Q: What surface does this nanobody cover on its target, an XRE family transcriptional regulator?

Target sequence: MPYSQDIIDKIGETPKSLGNQLGRWAIYHDFSVVRIAKALGVTRQTVYNWFLGKDIFPAYRDRAEWMLKILQSSHNAEDAWRKVCKDLNLEP

Starting nanobody: EVQLVESGGGVVQPGGSLRLSCVASRIISSLGFMAWYRQTPGNQRDWLATIIDEDDTAYADSVKGRFTVSRDNAKNTVYLQMNSLRPEDTALYYCRDSYDRYWGQGTLVTVSS

Backbone model:
Amino acid sequence: MPYSQDIIDKIGETPKSLGNQLGRWAIYHDFSVVRIAKALGVTRQTVYNWFLGKDIFPAYRDRAEWMLKILQSSHNAEDAWRKVCKDLNLEP
Amino acid sequence: EVQLVESGGGVVQPGGSLRLSCVASRIISSLGFMAWYRQTPGNQRDWLATIIDEDDTAYADSVKGRFTVSRDNAKNTVYLQMNSLRPEDTALYYCRDSYDRYWGQGTLVTVSS
């Protein structure tokens, strides 16, 4: 499901941070918040808050960085999800 | 609707450099994603690099460290600086507006000894 134009605009207006960068790349791939939340073990609301500039607790920074690297190295959403599932030993 | 025009292709020796340009017909939105691809005959287009803003970039492993994508928003232009070129870099190079999914017509790069 594509991100709404309202969310796209809000993320584009937010100062750059790890969480905001994650949001920009998620939009680029149309990679869902649901998949990010599942992979990182957090709520969808937590992921949206990160996209909009809320600080990422230290315990989650490595996970967020890992997810960002996957999104940046992937061709599309399904390629990214395949890599996430491989790294986490999840069924696709 | 955005129209994209690639230029800067040519013939170079291995180890040489080229800078490709992609000019957009309209100012792209604040999240206007631009990407570079290349294609050899009989193959699908391969992703090379993406730029979201001036310093938010990513590269395919095959070109990381050799190619650099950049943008000049005042000129509505995205660049691909290609260094340390190899014969396997010979291809038709395209830019793409990922948000609107527009493609340019391509510019040919030939790397031959």

A: The site is mostly helical, taking in target residues between Ile8 and Tyr28 along with Gln72 to His75. Every structure and binding outcome here is an in silico prediction, based on how a model rates the interface, and none is measured. Numbering runs sequentially along each chain, without an antibody scheme.

Q: The starting nanobody is the current lead. What does T50V in CDR2 do?

A: Predicted binding is essentially unchanged, so Thr50 stays. Valine swaps a hydroxyl for a methyl in a side chain of similar shape. Neither the starting nanobody nor this mutant can be placed reliably on the target, leaving no contacts to compare.

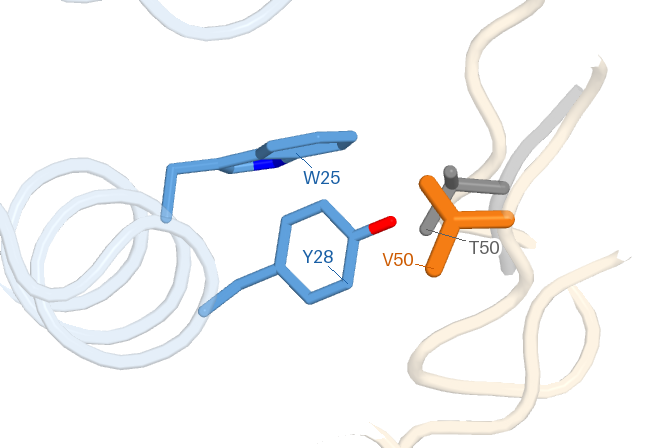
T50V near target Trp25 and Tyr28, with the old side chain gray, the new one orange and target residues blue. Dashes in these pictures mark polar contacts in a single prediction; the description keeps to bonds found in a majority of the models.

Q: What about G32D and F33I in CDR1, with D55T in CDR2?

A: This mutant is predicted to diminish binding and is dropped. It moves a negative charge from CDR2 to CDR1 and removes an aromatic ring. Its placement remains uncertain, so contacts cannot explain the decline.

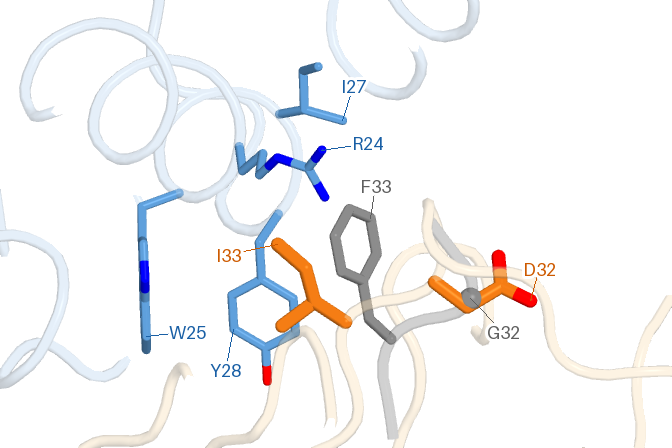
F33I and G32D with target Arg24, Trp25, Ile27 and Tyr28.

Q: And larger side chains, with L31Y and F33W in CDR1 and S98M in CDR3?

A: Predicted binding is reduced, and the starting nanobody remains the current lead. The changes offer more surface to bury, but no dependable binding arrangement emerges to show which one hurts.

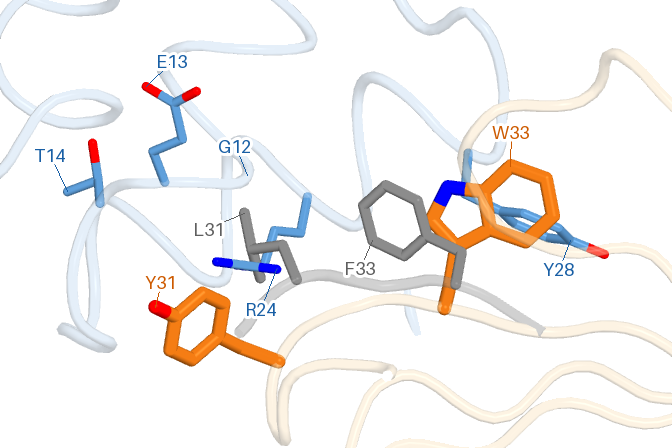
L31Y and F33W with target Gly12, Glu13, Arg24 and Tyr28, the old binder laid onto the new pose.

Q: How does A58G in CDR2 fare?

A: It is predicted to boost binding greatly and becomes the current lead. The nanobody now takes a defined position, with Gly58 just grazing target Trp25 and Gln72. Glycine supplies little contact itself, so losing the methyl probably lets CDR2 sit closer, or permits a backbone shape that alanine resists.

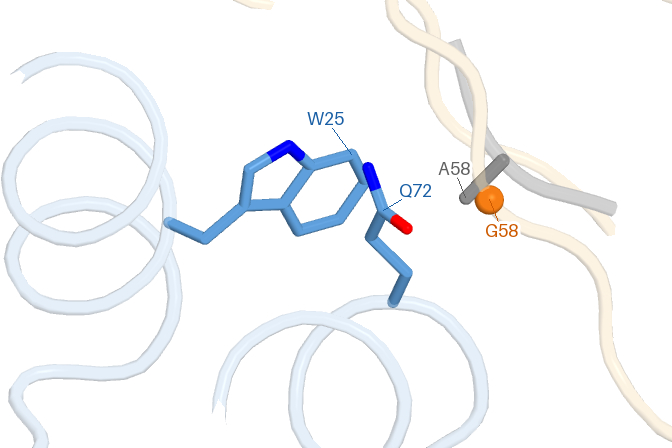
A58G with target Trp25 and Gln72.

Q: With Gly58 in place, what do L31N, F33T and D56N do?

A: Predicted binding is reduced, so none is kept. Binder Leu31 rests against target Ile8, Gly12 and Arg24, whereas Asn31 finds no lasting partner. Phe33 covers target Arg24, Ile27 and Tyr28, but Thr33 reaches only Tyr28. Asn56 keeps Asp56's hydrogen bonds to target Trp25 and Gln72 while losing Gln21. Together these losses seem to outweigh new packing between binder Ile52 and target Tyr28.

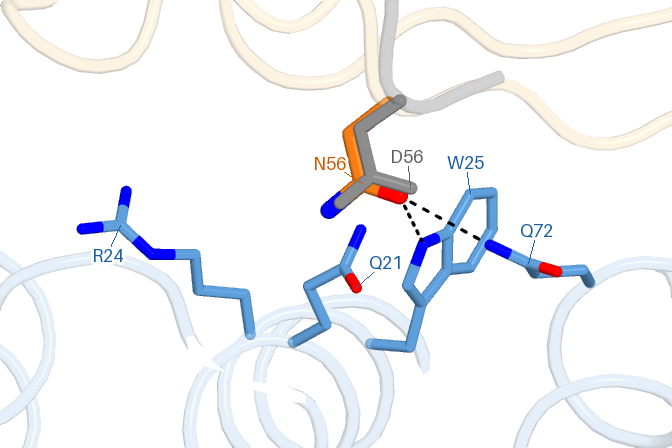
D56N with target Gln21, Arg24, Trp25 and Gln72.

Q: What happens with I52R, D53E and G58R, all in CDR2?

A: They are predicted to diminish binding sharply and are discarded. In the current lead, Ile52 lies against target Arg24 and Trp25, and Asp53 forms a salt bridge with target Lys16. The mutant has no reliable placement. Arginine at 52 may repel target Arg24, and arginine at 58 may crowd the interface.

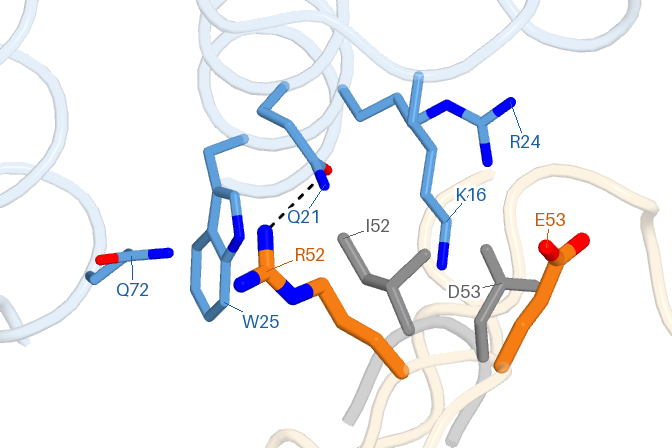
I52R and D53E with target Lys16, Gln21, Arg24, Trp25 and Gln72.

Q: How about L31I, F33L and G58S?

A: Predicted binding is greatly reduced, and the current lead stands. The nanobody loses its defined position, so the packing of Leu31 and Phe33 around target Arg24 has no clear counterpart. Both CDR1 replacements are still hydrophobic, which makes the new side chain at 58 a plausible suspect, though it is not isolated.

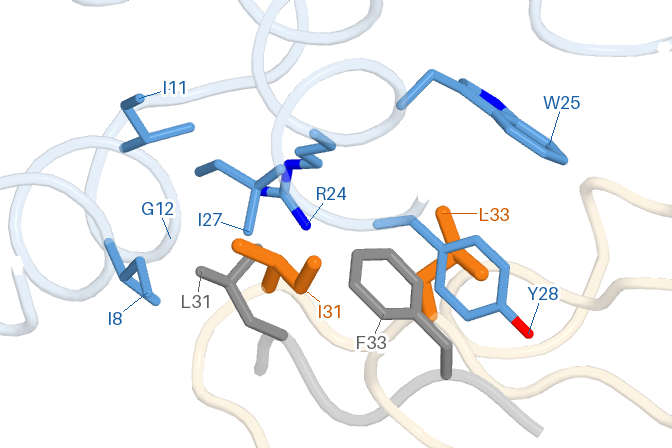
L31I and F33L with target Ile8, Gly12, Arg24, Ile27 and Tyr28.

Q: What comes of I52L, Y59R and S98A?

A: The mutant is predicted to diminish binding and is set aside. Leu52 keeps Ile52's contact with target Arg24 but misses Trp25. Tyr59's backbone hydrogen bond to the backbone of target Gln72 gives way to glancing contact from Arg59, and Ala98 lacks Ser98's contact with target Tyr28. Binder Asp53 also stops packing against target Lys16. Binder Phe33 gains target Trp25, apparently too little compensation.

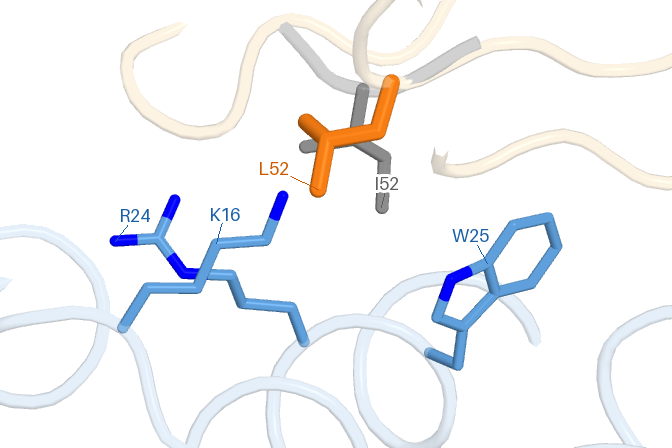
I52L with target Lys16, Arg24 and Trp25.

Q: And G58Y by itself?

A: Predicted binding is greatly reduced, so Gly58 stays. Where glycine skims target Trp25 and Gln72, tyrosine leaves the nanobody without a settled position. This single change ties the loss to position 58, and suggests the loop cannot accommodate a ring there.

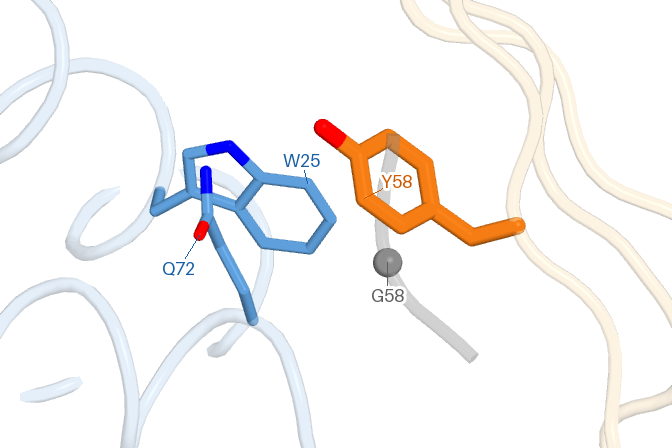
G58Y with target Trp25 and Gln72.

Q: What do F33I, G58A and Y99V do together?

A: They are predicted to diminish binding severely and are rejected. They remove Phe33's ring from target Arg24, Ile27 and Tyr28, and replace Tyr99, which only brushes target Ile8. Placement becomes uncertain, as in the starting nanobody, so the restored Ala58 is the likeliest cause.

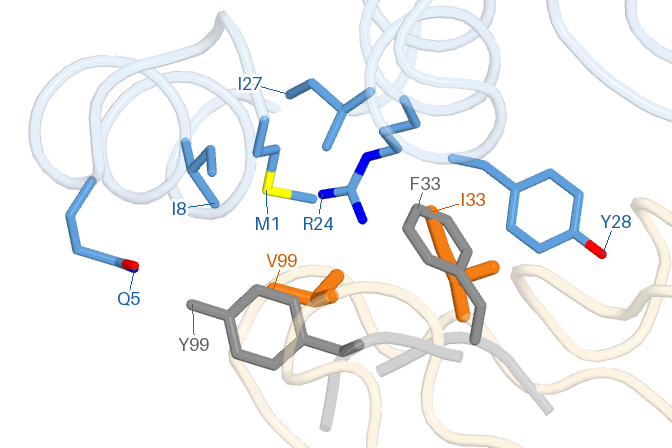
F33I and Y99V with target Ile8, Arg24, Ile27 and Tyr28.

Q: What about a change in each CDR: G32R, E54D and Y99I?

A: Predicted binding is improved, and all three enter the current lead. Arg32, like the glycine before it, has no consistent target partner. Asp54 lightly meets target Lys16, which Glu54 does not, and Ile99 gives up the faint contact with target Ile8. Binder Ile52 gains packing against target Tyr28. A small repositioning may help, but these contacts explain the gain only weakly.

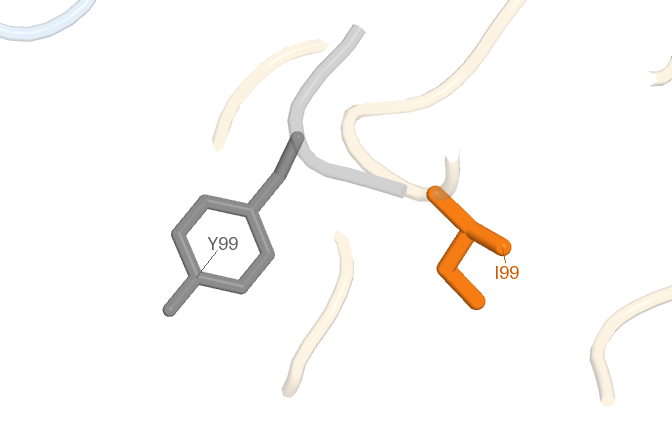
Y99I, with the old binder laid onto the new pose and no target residue close enough to draw.

Q: How do L31I, M34T and R101K fare on that background?

A: They are predicted to boost binding, and this mutant becomes the current lead. Leu31 has no persistent contact just before the change, while Ile31 nestles against target Ile8, Gly12 and Arg24. Binder Ser30 also gains a hydrogen bond to target Asp9. Positions 34 and 101 make no stable target contact before or after. The branched isoleucine may suit this helical surface, though it cannot take sole credit.

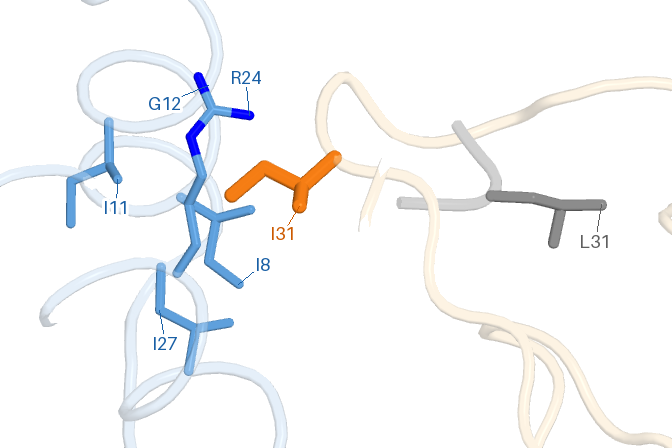
L31I with target Ile8, Ile11, Gly12, Arg24 and Ile27, the old binder laid onto the new pose.

Q: What does F33I do alone?

A: Predicted binding is about the same, and the current lead keeps Phe33. The ring contacts target Ile27 and Tyr28, whereas isoleucine retains only Tyr28, and binder Ser30 loses its bond to target Asp9. An aromatic ring therefore seems dispensable at 33 in this setting.

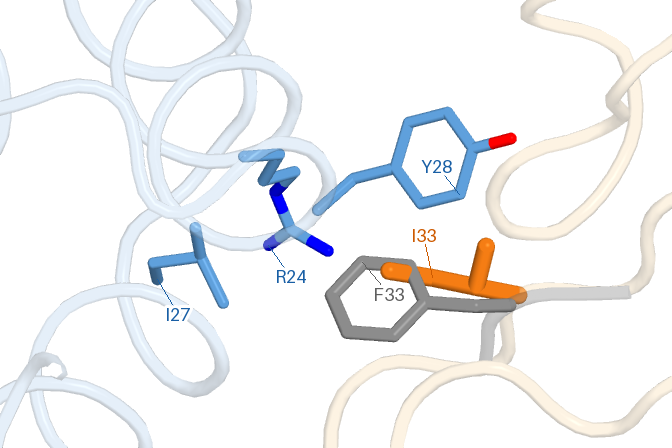
F33I with target Arg24, Ile27 and Tyr28.

Q: And F33I combined with S98G and D100T in CDR3?

A: Predicted binding is improved, making this the current lead. Ile33 again keeps target Tyr28 and gives up Ile27. Gly98 grazes that tyrosine, which Ser98 no longer steadily contacts, and position 100 stays unengaged. Binder Lys101 gains a hydrogen bond to the backbone of target Tyr28, while Ser30 trades its bond to target Asp9 for packing against Gly12. Since F33I alone is neutral, the CDR3 changes probably matter, perhaps by letting the loop bring Lys101 into reach.

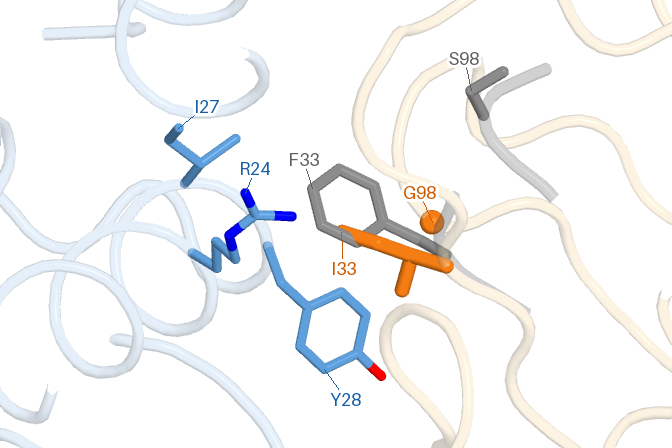
F33I and S98G with target Arg24, Ile27 and Tyr28.

Q: What if R32G, G58A and I99Y restore three starting residues?

A: That is predicted to diminish binding greatly, so the current lead holds. Arg32 has no regular partner, Ile99 only brushes target Ile27, and Gly58 skims target Trp25 and Gln72, yet replacing them leaves no dependable placement. This fits the other designs with a side chain at 58, although the accompanying changes may contribute.

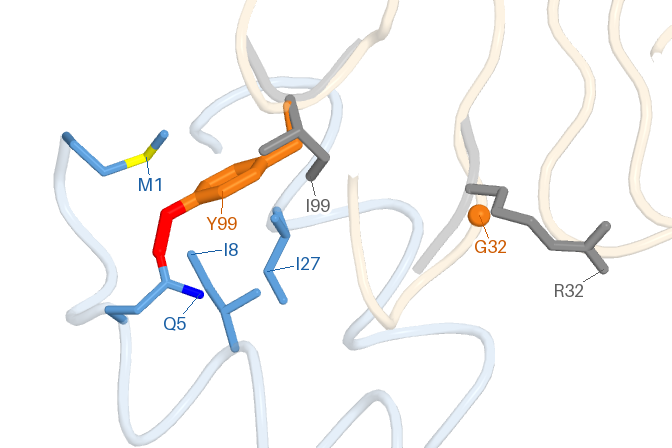
I99Y and R32G with target Met1, Gln5, Ile8 and Ile27.

Q: What is the effect of A35S, D55S and G98I?

A: Predicted binding is sharply reduced, and the mutant is dropped. The faint contacts of Ala35 and Gly98 with target Tyr28 become a hydrogen bond from Ser35 and packing from Ile98, and binder Trp47 also bonds to that tyrosine. However, Ser55 loses Asp55's light touch on target Lys16. Binder Ser30, Ile31 and Lys101 lose their respective holds on target Gly12, Arg24 and the Tyr28 backbone. Extra bulk around the tyrosine may push the neighboring loops out of position.

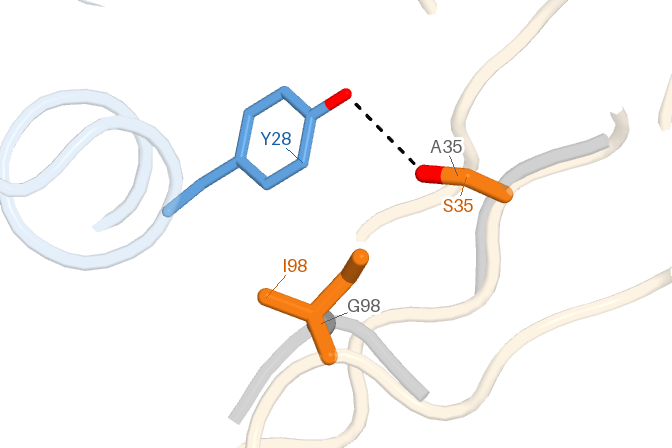
A35S and G98I with target Tyr28.

Q: How about S29I, I33V and I52Y?

A: These are predicted to diminish binding markedly and are not kept. Ile29 loses Ser29's slight contact with target Ile8, while Val33 still meets target Tyr28. Tyr52 preserves the packing against target Arg24 and Trp25 and adds a hydrogen bond to the Arg24 backbone, and binder Asp54 gains a salt bridge with target Lys16. Yet binder Ser30, Ile31 and Asp56 lose packing against target Gly12, Arg24 and Gln21, respectively. The larger ring may shift the fit, but the contacts do not fully explain so large a drop.

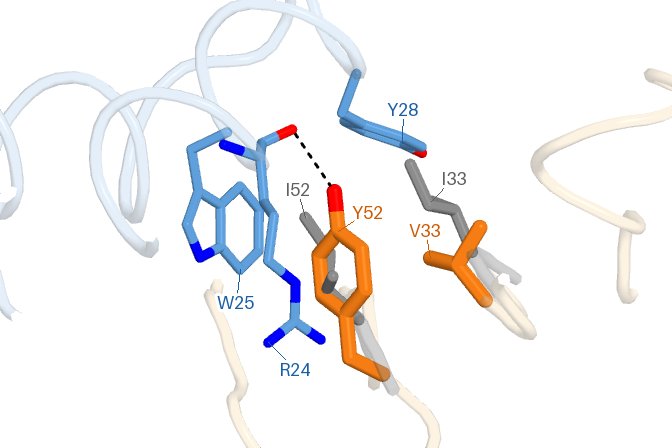
I52Y and I33V with target Arg24, Trp25 and Tyr28.

Q: What do S30G, D53S and K101L do?

A: Predicted binding is greatly reduced, so the current lead stays. Gly30 loses Ser30's packing against target Gly12, Ser53 cannot replace the salt bridge Asp53 now makes with target Arg24, and Leu101 lacks the amino group to bond with the backbone of target Tyr28. Binder Asp56 also loses packing against target Gln21. These polar side chains appear valuable as a group, though their separate shares are unknown.

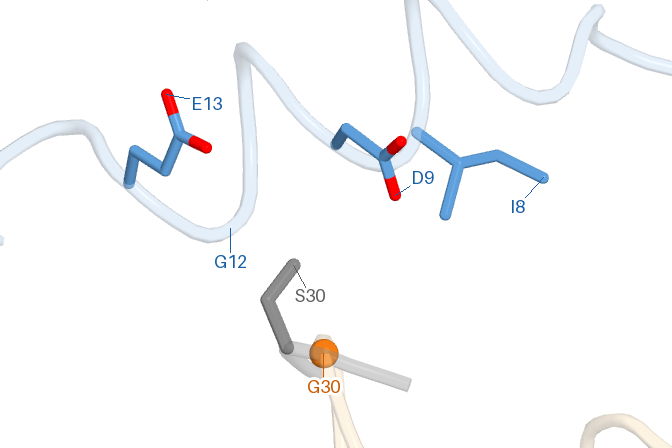
S30G with target Ile8, Asp9, Gly12 and Glu13.

Q: Which design comes out best overall?

A: The one carrying L31I, G32R, F33I, M34T, E54D, A58G, S98G, Y99I, D100T and R101K. Its predicted binding is greatly improved over the start, and its interface is modelled with confidence.

Final nanobody: EVQLVESGGGVVQPGGSLRLSCVASRIISSIRITAWYRQTPGNQRDWLATIIDDDDTGYADSVKGRFTVSRDNAKNTVYLQMNSLRPEDTALYYCRDGITKYWGQGTLVTVSS

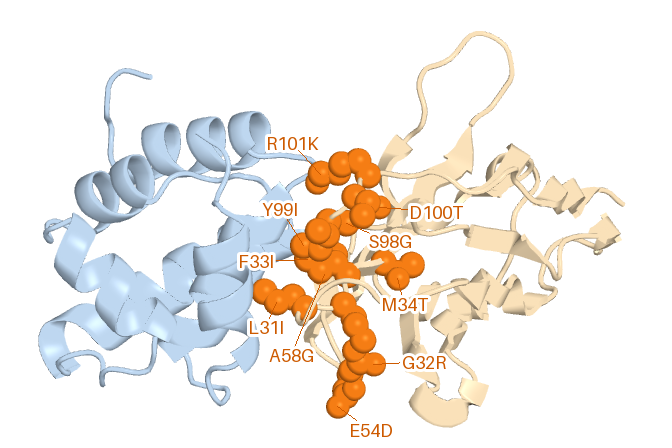
The whole final complex, with the target pale blue, the binder pale orange and side chains that differ from the start as orange spheres.

Q: What does this target want from a binder?

A: Above all, the predictions favor glycine at binder position 58, facing target Trp25 and Gln72. Around it, CDR2 carries much of the interface. Thr50 lies against target Trp25 and hydrogen bonds to Tyr28, hydrophobic Ile52 covers target Arg24 and Trp25, and acidic Asp53 pairs with that arginine. Asp56 hydrogen bonds to target Gln21, Trp25 and Gln72, while Tyr59 meets target Gln72 backbone to backbone. Framework Trp47 rests on target Ser73 to His75.

In CDR1, they favor Ser30 and Ile31 against target Gly12, with isoleucine or phenylalanine at 33 against target Tyr28. In CDR3, they favor glycine at 98 and a lysine at 101 that can reach the target backbone. Most of these preferences come from combined changes and are less certain than Gly58.

The predictions disfavor every side chain tried at 58, along with mutants that add bulk at 52 or 98 or remove the charges at 53 and 101. They also caution against gaining a local hydrogen bond at the cost of packing elsewhere on the site.